The target is a peptide maturation system acyl carrier-related protein from Lachnospiraceae.

Target sequence: MEDNRTSIKKRLDDIFIEKMGYLVNRLTNDQRSKSLLSDSAGMQARDLLKLYMELENEFHIDFNPLVLDGNFDKYDCLLGYIVRKTGEKNVN

Starting nanobody, numbered sequentially along the chain: DVQLQASGGGSVQAGGSLRLSCVASQNVSIFKSLGWYRQVPGSQRERVALIYKGEGVAAGSVEGRFTISRDNAKNSIYLQMNNLKPEDSAVYYCRASTSDSYWGQGTQVTVSS

Co-folded model of the target and the binder:
Amino acid sequence: MEDNRTSIKKRLDDIFIEKMGYLVNRLTNDQRSKSLLSDSAGMQARDLLKLYMELENEFHIDFNPLVLDGNFDKYDCLLGYIVRKTGEKNVN
Amino acid sequence: DVQLQASGGGSVQAGGSLRLSCVASQNVSIFKSLGWYRQVPGSQRERVALIYKGEGVAAGSVEGRFTISRDNAKNSIYLQMNNLKPEDSAVYYCRASTSDSYWGQGTQVTVSS
């Protein structure tokens, strides 16, 4: 749902900014579909792993499938995963 | 079938150190993700450390105090815990994952003032 996605996006961005010190709001649409580890996005690998742990504790969902697939390094994949997993529990 | 045996817990005074061990019945190199969680009764488990693709990190709540490592030759995962605080008292669980997850039985850590 659009409101749920908007709320989740805000919570995700707040964690990036407040807990990781990463200004995710400056990412372009192109950068959101590409690796955060790229030179243009400039995020460090260990910061992504810390982010994953923060998100797991915030949203109470298991991020292992996304991490094991290697897709947690893209903003759009993180957002999509969170929206899907929380939306699946809220919508019949 | 994968078995994880956790050990190394115990009682220690605040400021002390402990090293937790987790021995796998299979080669630990087959796992994509290795980690340590802790749980206080009545609360959800909290991940405190993670190894993924050779990169080990600790959660912000224990950063600078806890270090995760592995020893492939001993099929073991470790959690070095330094400068322990009473709020670190919990049951600590190791986790190892492929497409499925496997958990150790837990080891109690109790930190007294």

Every structure and binding outcome here is a prediction, with no affinity measurement behind it.

What happens when the binder takes V to F at position 57, in CDR2? Computed binding drops sharply, and the starting design remains the baseline. V57 nestles against the target's helical R46, L49, K50 and M53, whereas the variant cannot be placed reliably. The ring is probably too bulky.

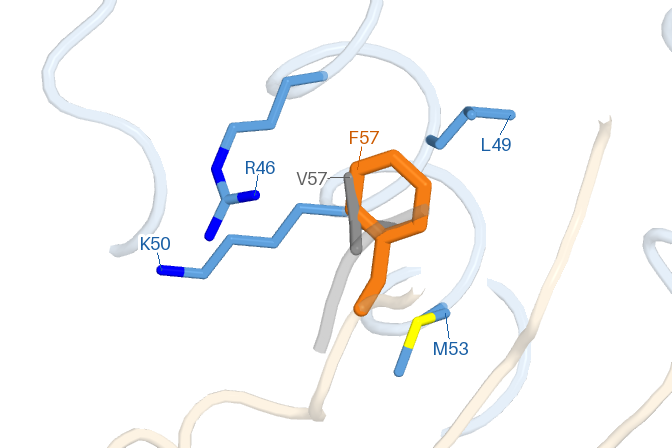
V to F at position 57 beside target R46, L49, K50 and M53, with the old side chain gray, the new one orange and the target blue. These views use one predicted model apiece and draw its polar contacts as dashes; the description keeps to bonds found in a majority of the models.

How about S to I at position 33, in CDR1, with G to A at position 56, in CDR2? The pair comes out ahead in the prediction and becomes the baseline. Serine only grazes target N64 and L68, while isoleucine rests against both and V67. Position 56 keeps its backbone hydrogen bond to target R46, and binder L50 gains target M53. Better hydrophobic packing is plausible, though neither mutation is tested alone.

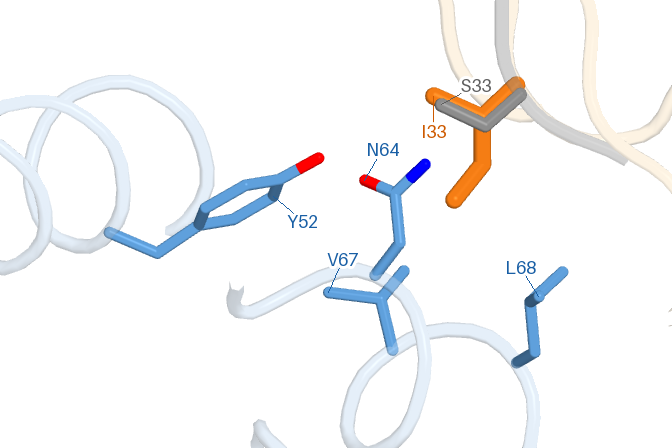
S to I at position 33, with target Y52, N64, V67 and L68.

What does S to T at position 97, in CDR3, do? Computed binding goes up, and T97 joins the baseline. Both residues hydrogen-bond to target N64, so the contacts leave the gain unexplained. The extra methyl may steady the hydroxyl.

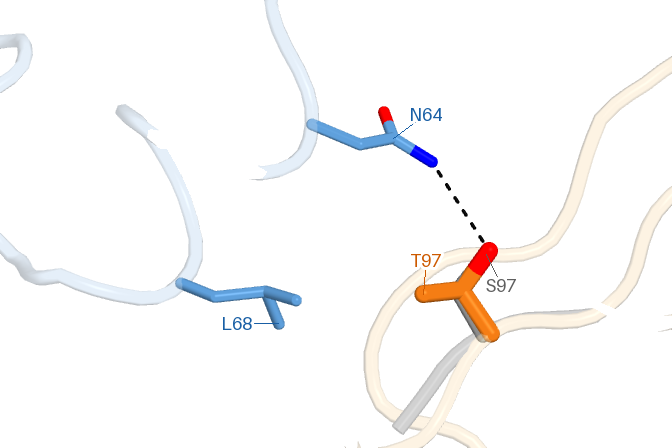
S to T at position 97, with target N64 and L68.

Suppose we combine I to F at position 33 with Y to A at position 52, in CDR2? This variant falls far behind in the prediction. F33 keeps isoleucine's partners, but binder Y52 spans target L49, V67 and F72, and alanine reaches only L49. Binder R95 also loses target N64. The missing ring is the likelier culprit, although the trial cannot separate the mutations.

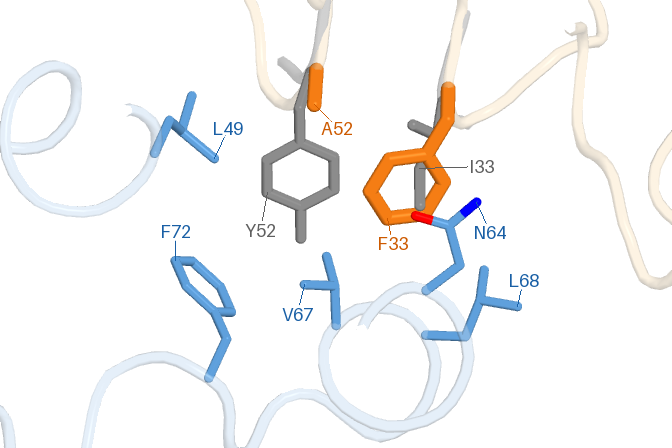
I to F at position 33 and Y to A at position 52, with target L49, N64, V67, L68 and F72.

Does K to I at position 32, in CDR1, matter? Computed binding holds about level, so K32 stays. Either side chain leans on target L68, suggesting that this contact needs no charge.

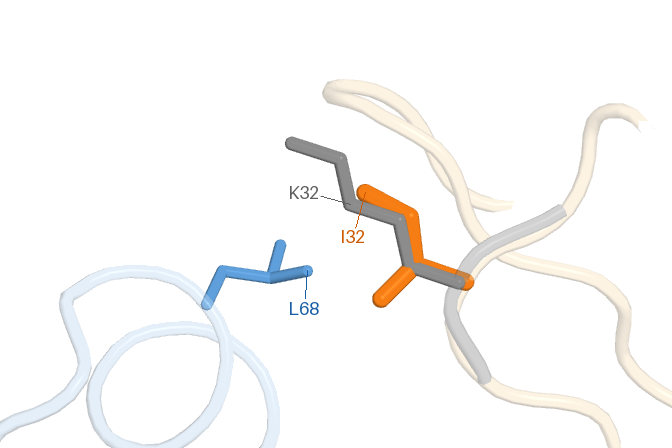
K to I at position 32, with target L68.

And T to N at position 98, in CDR3? The prediction hardly moves, and the baseline stands. Both residues merely brush target L68, presumably too lightly to matter.

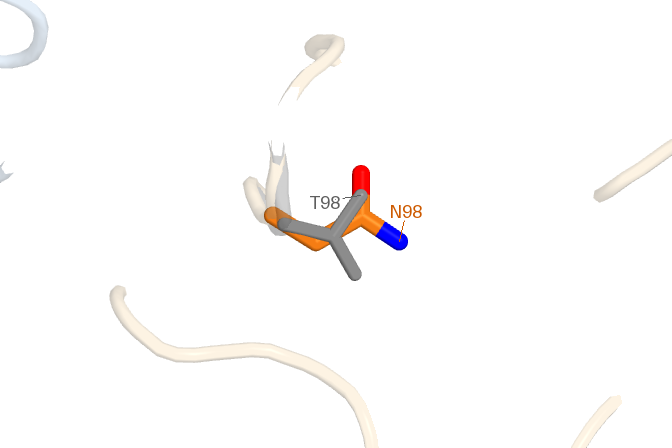
T to N at position 98, with no target residue near enough to draw.

What follows from R to I at position 95, in CDR3? The design is much less likely to bind, by the model. R95 forms a salt bridge with D62, in a target loop, and lies against target N64. With isoleucine, no dependable pose emerges, which suggests that the long, positive side chain is an anchor.

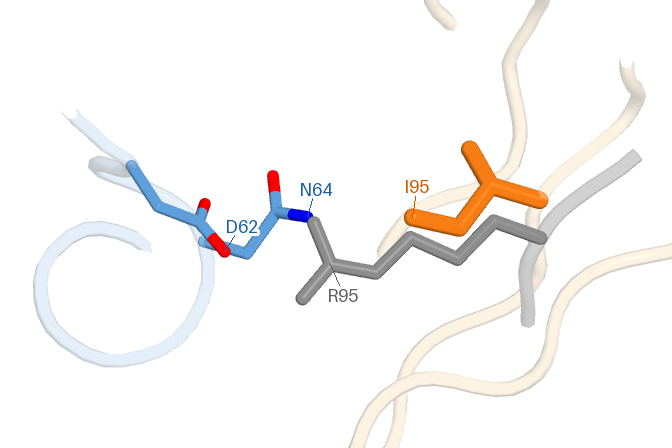
R to I at position 95, with target D62 and N64.

Where do we land with L to W at position 50 and E to L at position 55, both in CDR2, plus T to N at position 98? Computed binding rises, and all three enter the baseline. W50 keeps leucine's contacts with target L49 and M53, adds the target's Y52 and V67, and hydrogen-bonds to the L49 backbone. Position 55 trades a salt bridge with target R46 and contact with L49 for contact with A45, while N98 stays peripheral. Binder Q44 and Y52 also pick up hydrogen bonds, to target H60 and the V67 backbone respectively. Tryptophan's broad ring looks helpful, but its share is not isolated.

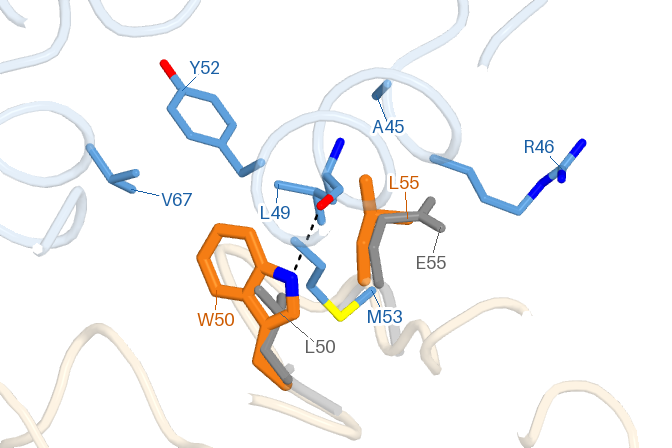
L to W at position 50 and E to L at position 55, with target A45, R46, L49, Y52, M53 and V67.

What about K to R at position 32, I to E at position 33 and A to V at position 58, in CDR2? Predicted binding suffers badly. R32 leaves target L68 for P65 and a salt bridge with D69. E33 gives up target N64, V67 and L68 for P65, and position 58 remains marginal. Binder W50 and Y52 lose their hydrogen bonds to the target backbone. A charge beside the hydrophobic patch may be what disturbs the fit.

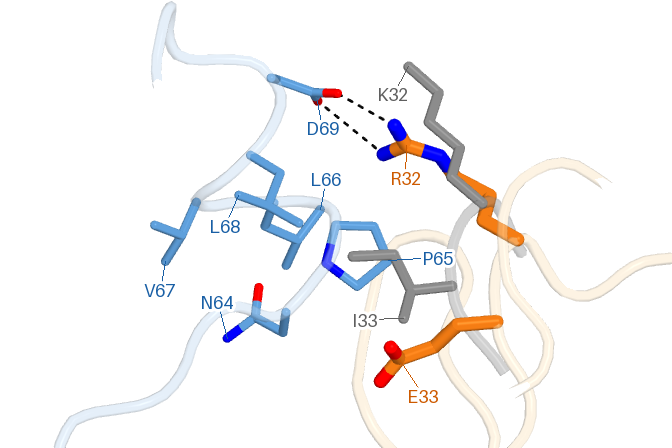
I to E at position 33 and K to R at position 32, with target N64, P65, L66, V67, L68 and D69.

How does the binder fare with K to M at position 32, Y to Q at position 52 and A to G at position 59, in CDR2? It comes out behind in the prediction. M32 still meets target L68, but Q52 loses target F72 and the hydrogen bond to V67. Without alanine's methyl, position 59 scarcely reaches target M53, which binder V57 also loses. Thinner packing in either place could be responsible.

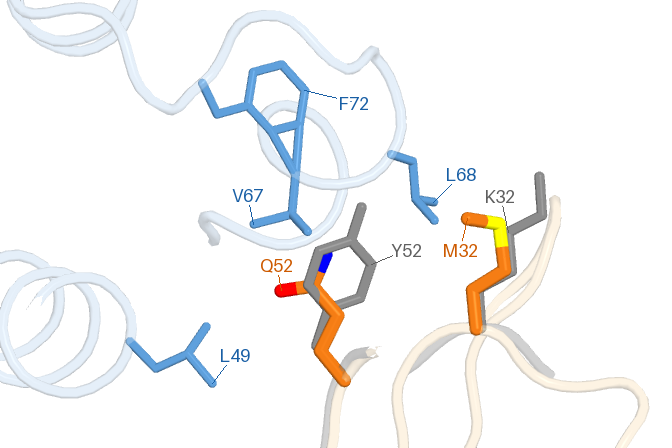
Y to Q at position 52 and K to M at position 32, with target L49, V67, L68 and F72.

What if we make I to A at position 33 and V to A at position 57? Computed binding goes down steeply. A33 only skims target N64, A57 retains just L49, and binder Y52 slips off target F72. Methyl groups seem too small to fill the space, though the blame cannot be divided.

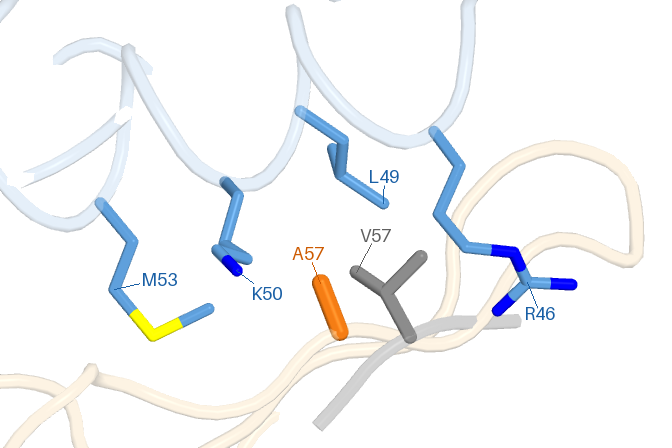
V to A at position 57, with target R46, L49, K50 and M53.

How do L to I at position 55 and N to M at position 98 compare with the baseline? They make binding less likely, by the model. I55 moves from target A45 to R46 and L49, while M98 stays at the fringe of L68. Side-chain shape at position 55 may matter, but the contacts give no clear cause.

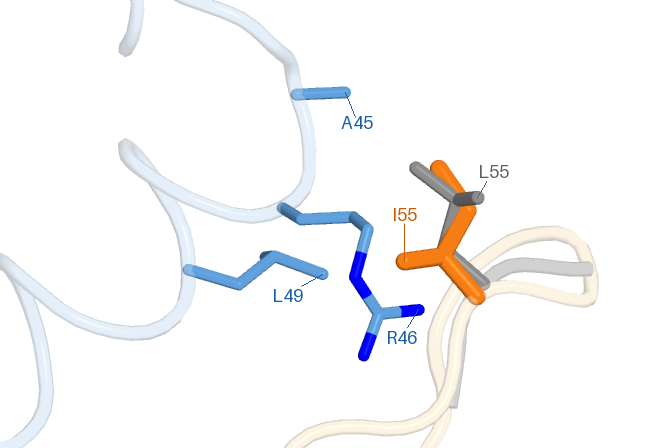
L to I at position 55, with target A45, R46 and L49.

And L to Y at position 55, on its own? Computed binding declines. Tyrosine keeps target A45 and adds L49, so lost contact is not the explanation. Touching more of the target need not mean fitting it better.

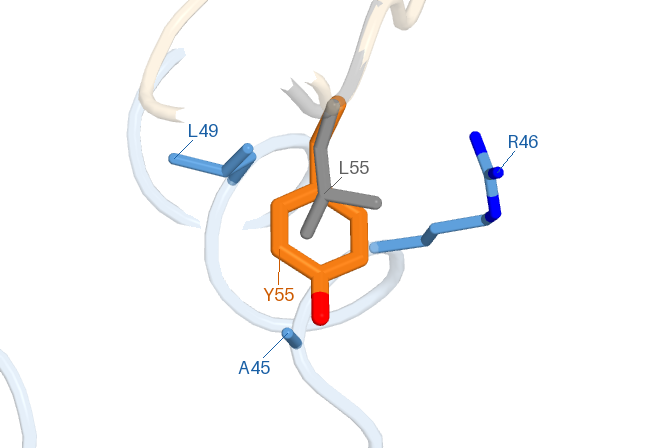
L to Y at position 55, with target A45, R46 and L49.

What comes of W to M at position 50, V to M at position 57 and T to V at position 97? The variant trails far behind in the prediction. M50 loses the target's Y52 and V67 and the hydrogen bond to L49, and M57 loses target M53. V97, lacking a hydroxyl, cannot hydrogen-bond to target N64. Any of these could contribute.

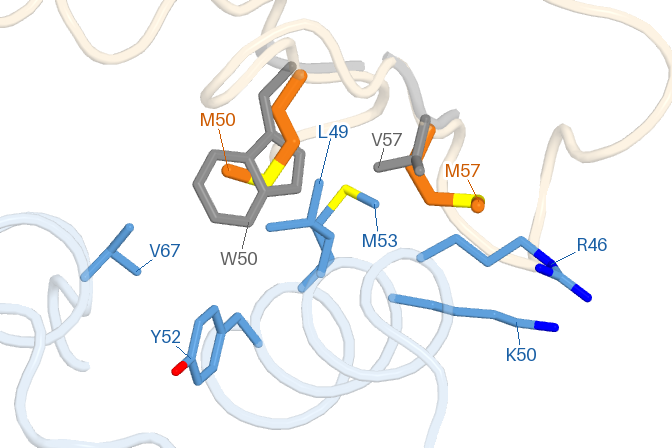
V to M at position 57 and W to M at position 50, with target R46, L49, K50, Y52, M53 and V67.

Consider Y to G at position 52 with R to Y at position 95: what would you expect? Predicted binding plunges, and no trustworthy pose is found. The ring that covers target L49, V67 and F72 is gone, as is the charge that pairs with D62, so the binder probably loses its hold in both places.

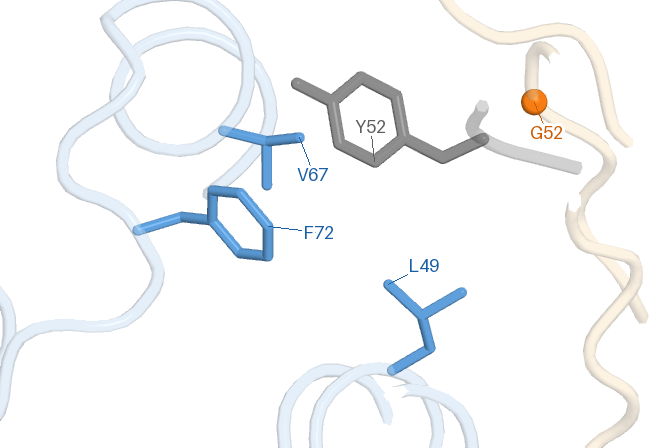
Y to G at position 52, laid onto the baseline's pose, with target L49, V67 and F72.

What is the effect of Y to F at position 52 with T to R at position 97? The model rates binding as far less likely, and the pose shifts. F52 touches target L49 and L68 but loses V67, including the hydrogen bond, and F72. R97 exchanges the hydrogen bond with target N64 for one to the F63 backbone and a salt bridge with D62. Binder I33 is displaced from target N64 and V67. Either the missing hydroxyl or the long arginine could drive the shift.

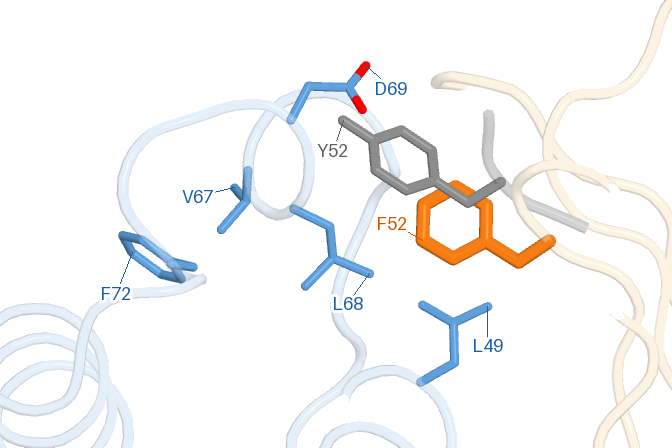
Y to F at position 52, with target L49, V67, L68, D69 and F72.

How does the model judge Y to N at position 52, R to K at position 95 and N to G at position 98? Computed binding ends up far lower. N52 reaches only target L49. K95 keeps the salt bridge with target D62 but loses N64, and G98 hardly engages the target. Keeping that charge is evidently not enough in this combination.

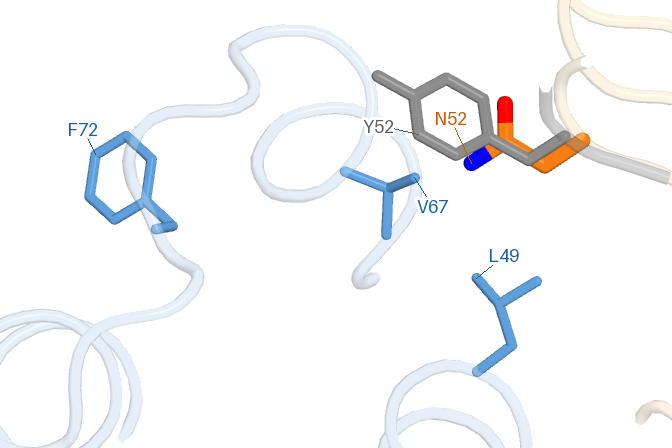
Y to N at position 52, with target L49, V67 and F72.

The best design, far ahead of the start in the prediction and with a confidently modelled interface, carries I33, W50, L55, A56, T97 and N98: DVQLQASGGGSVQAGGSLRLSCVASQNVSIFKILGWYRQVPGSQRERVAWIYKGLAVAAGSVEGRFTISRDNAKNSIYLQMNNLKPEDSAVYYCRATNSDSYWGQGTQVTVSS

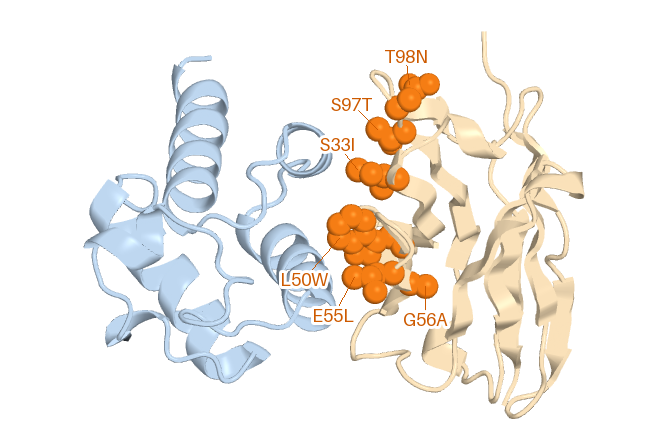
The final complex, with the target pale blue, the binder pale orange and the side chains that differ from the start as orange spheres.

So what does this target want? The predictions favor close hydrophobic packing over its helical L49, M53, V67 and L68. On the binder, that means isoleucine at 33, compact valine at 57, and tryptophan at 50 and tyrosine at 52, both also hydrogen-bonding to the target backbone. Every variant that replaces binder Y52 falls behind, though always with other mutations present. At 55, leucine is preferred to tyrosine.

Around this core, the predictions favor arginine at 95 for target D62 and threonine at 97 for target N64. The binder's unmutated framework residues Q44, R47 and E63 supply polar partners for target H60, E56 and K50, respectively. Positions 32 and 98 appear more forgiving. The changes to avoid, by the model, are a bulky ring at 57 and loss of the arginine at 95, and probably also a charge at 33 or smaller side chains in the hydrophobic core.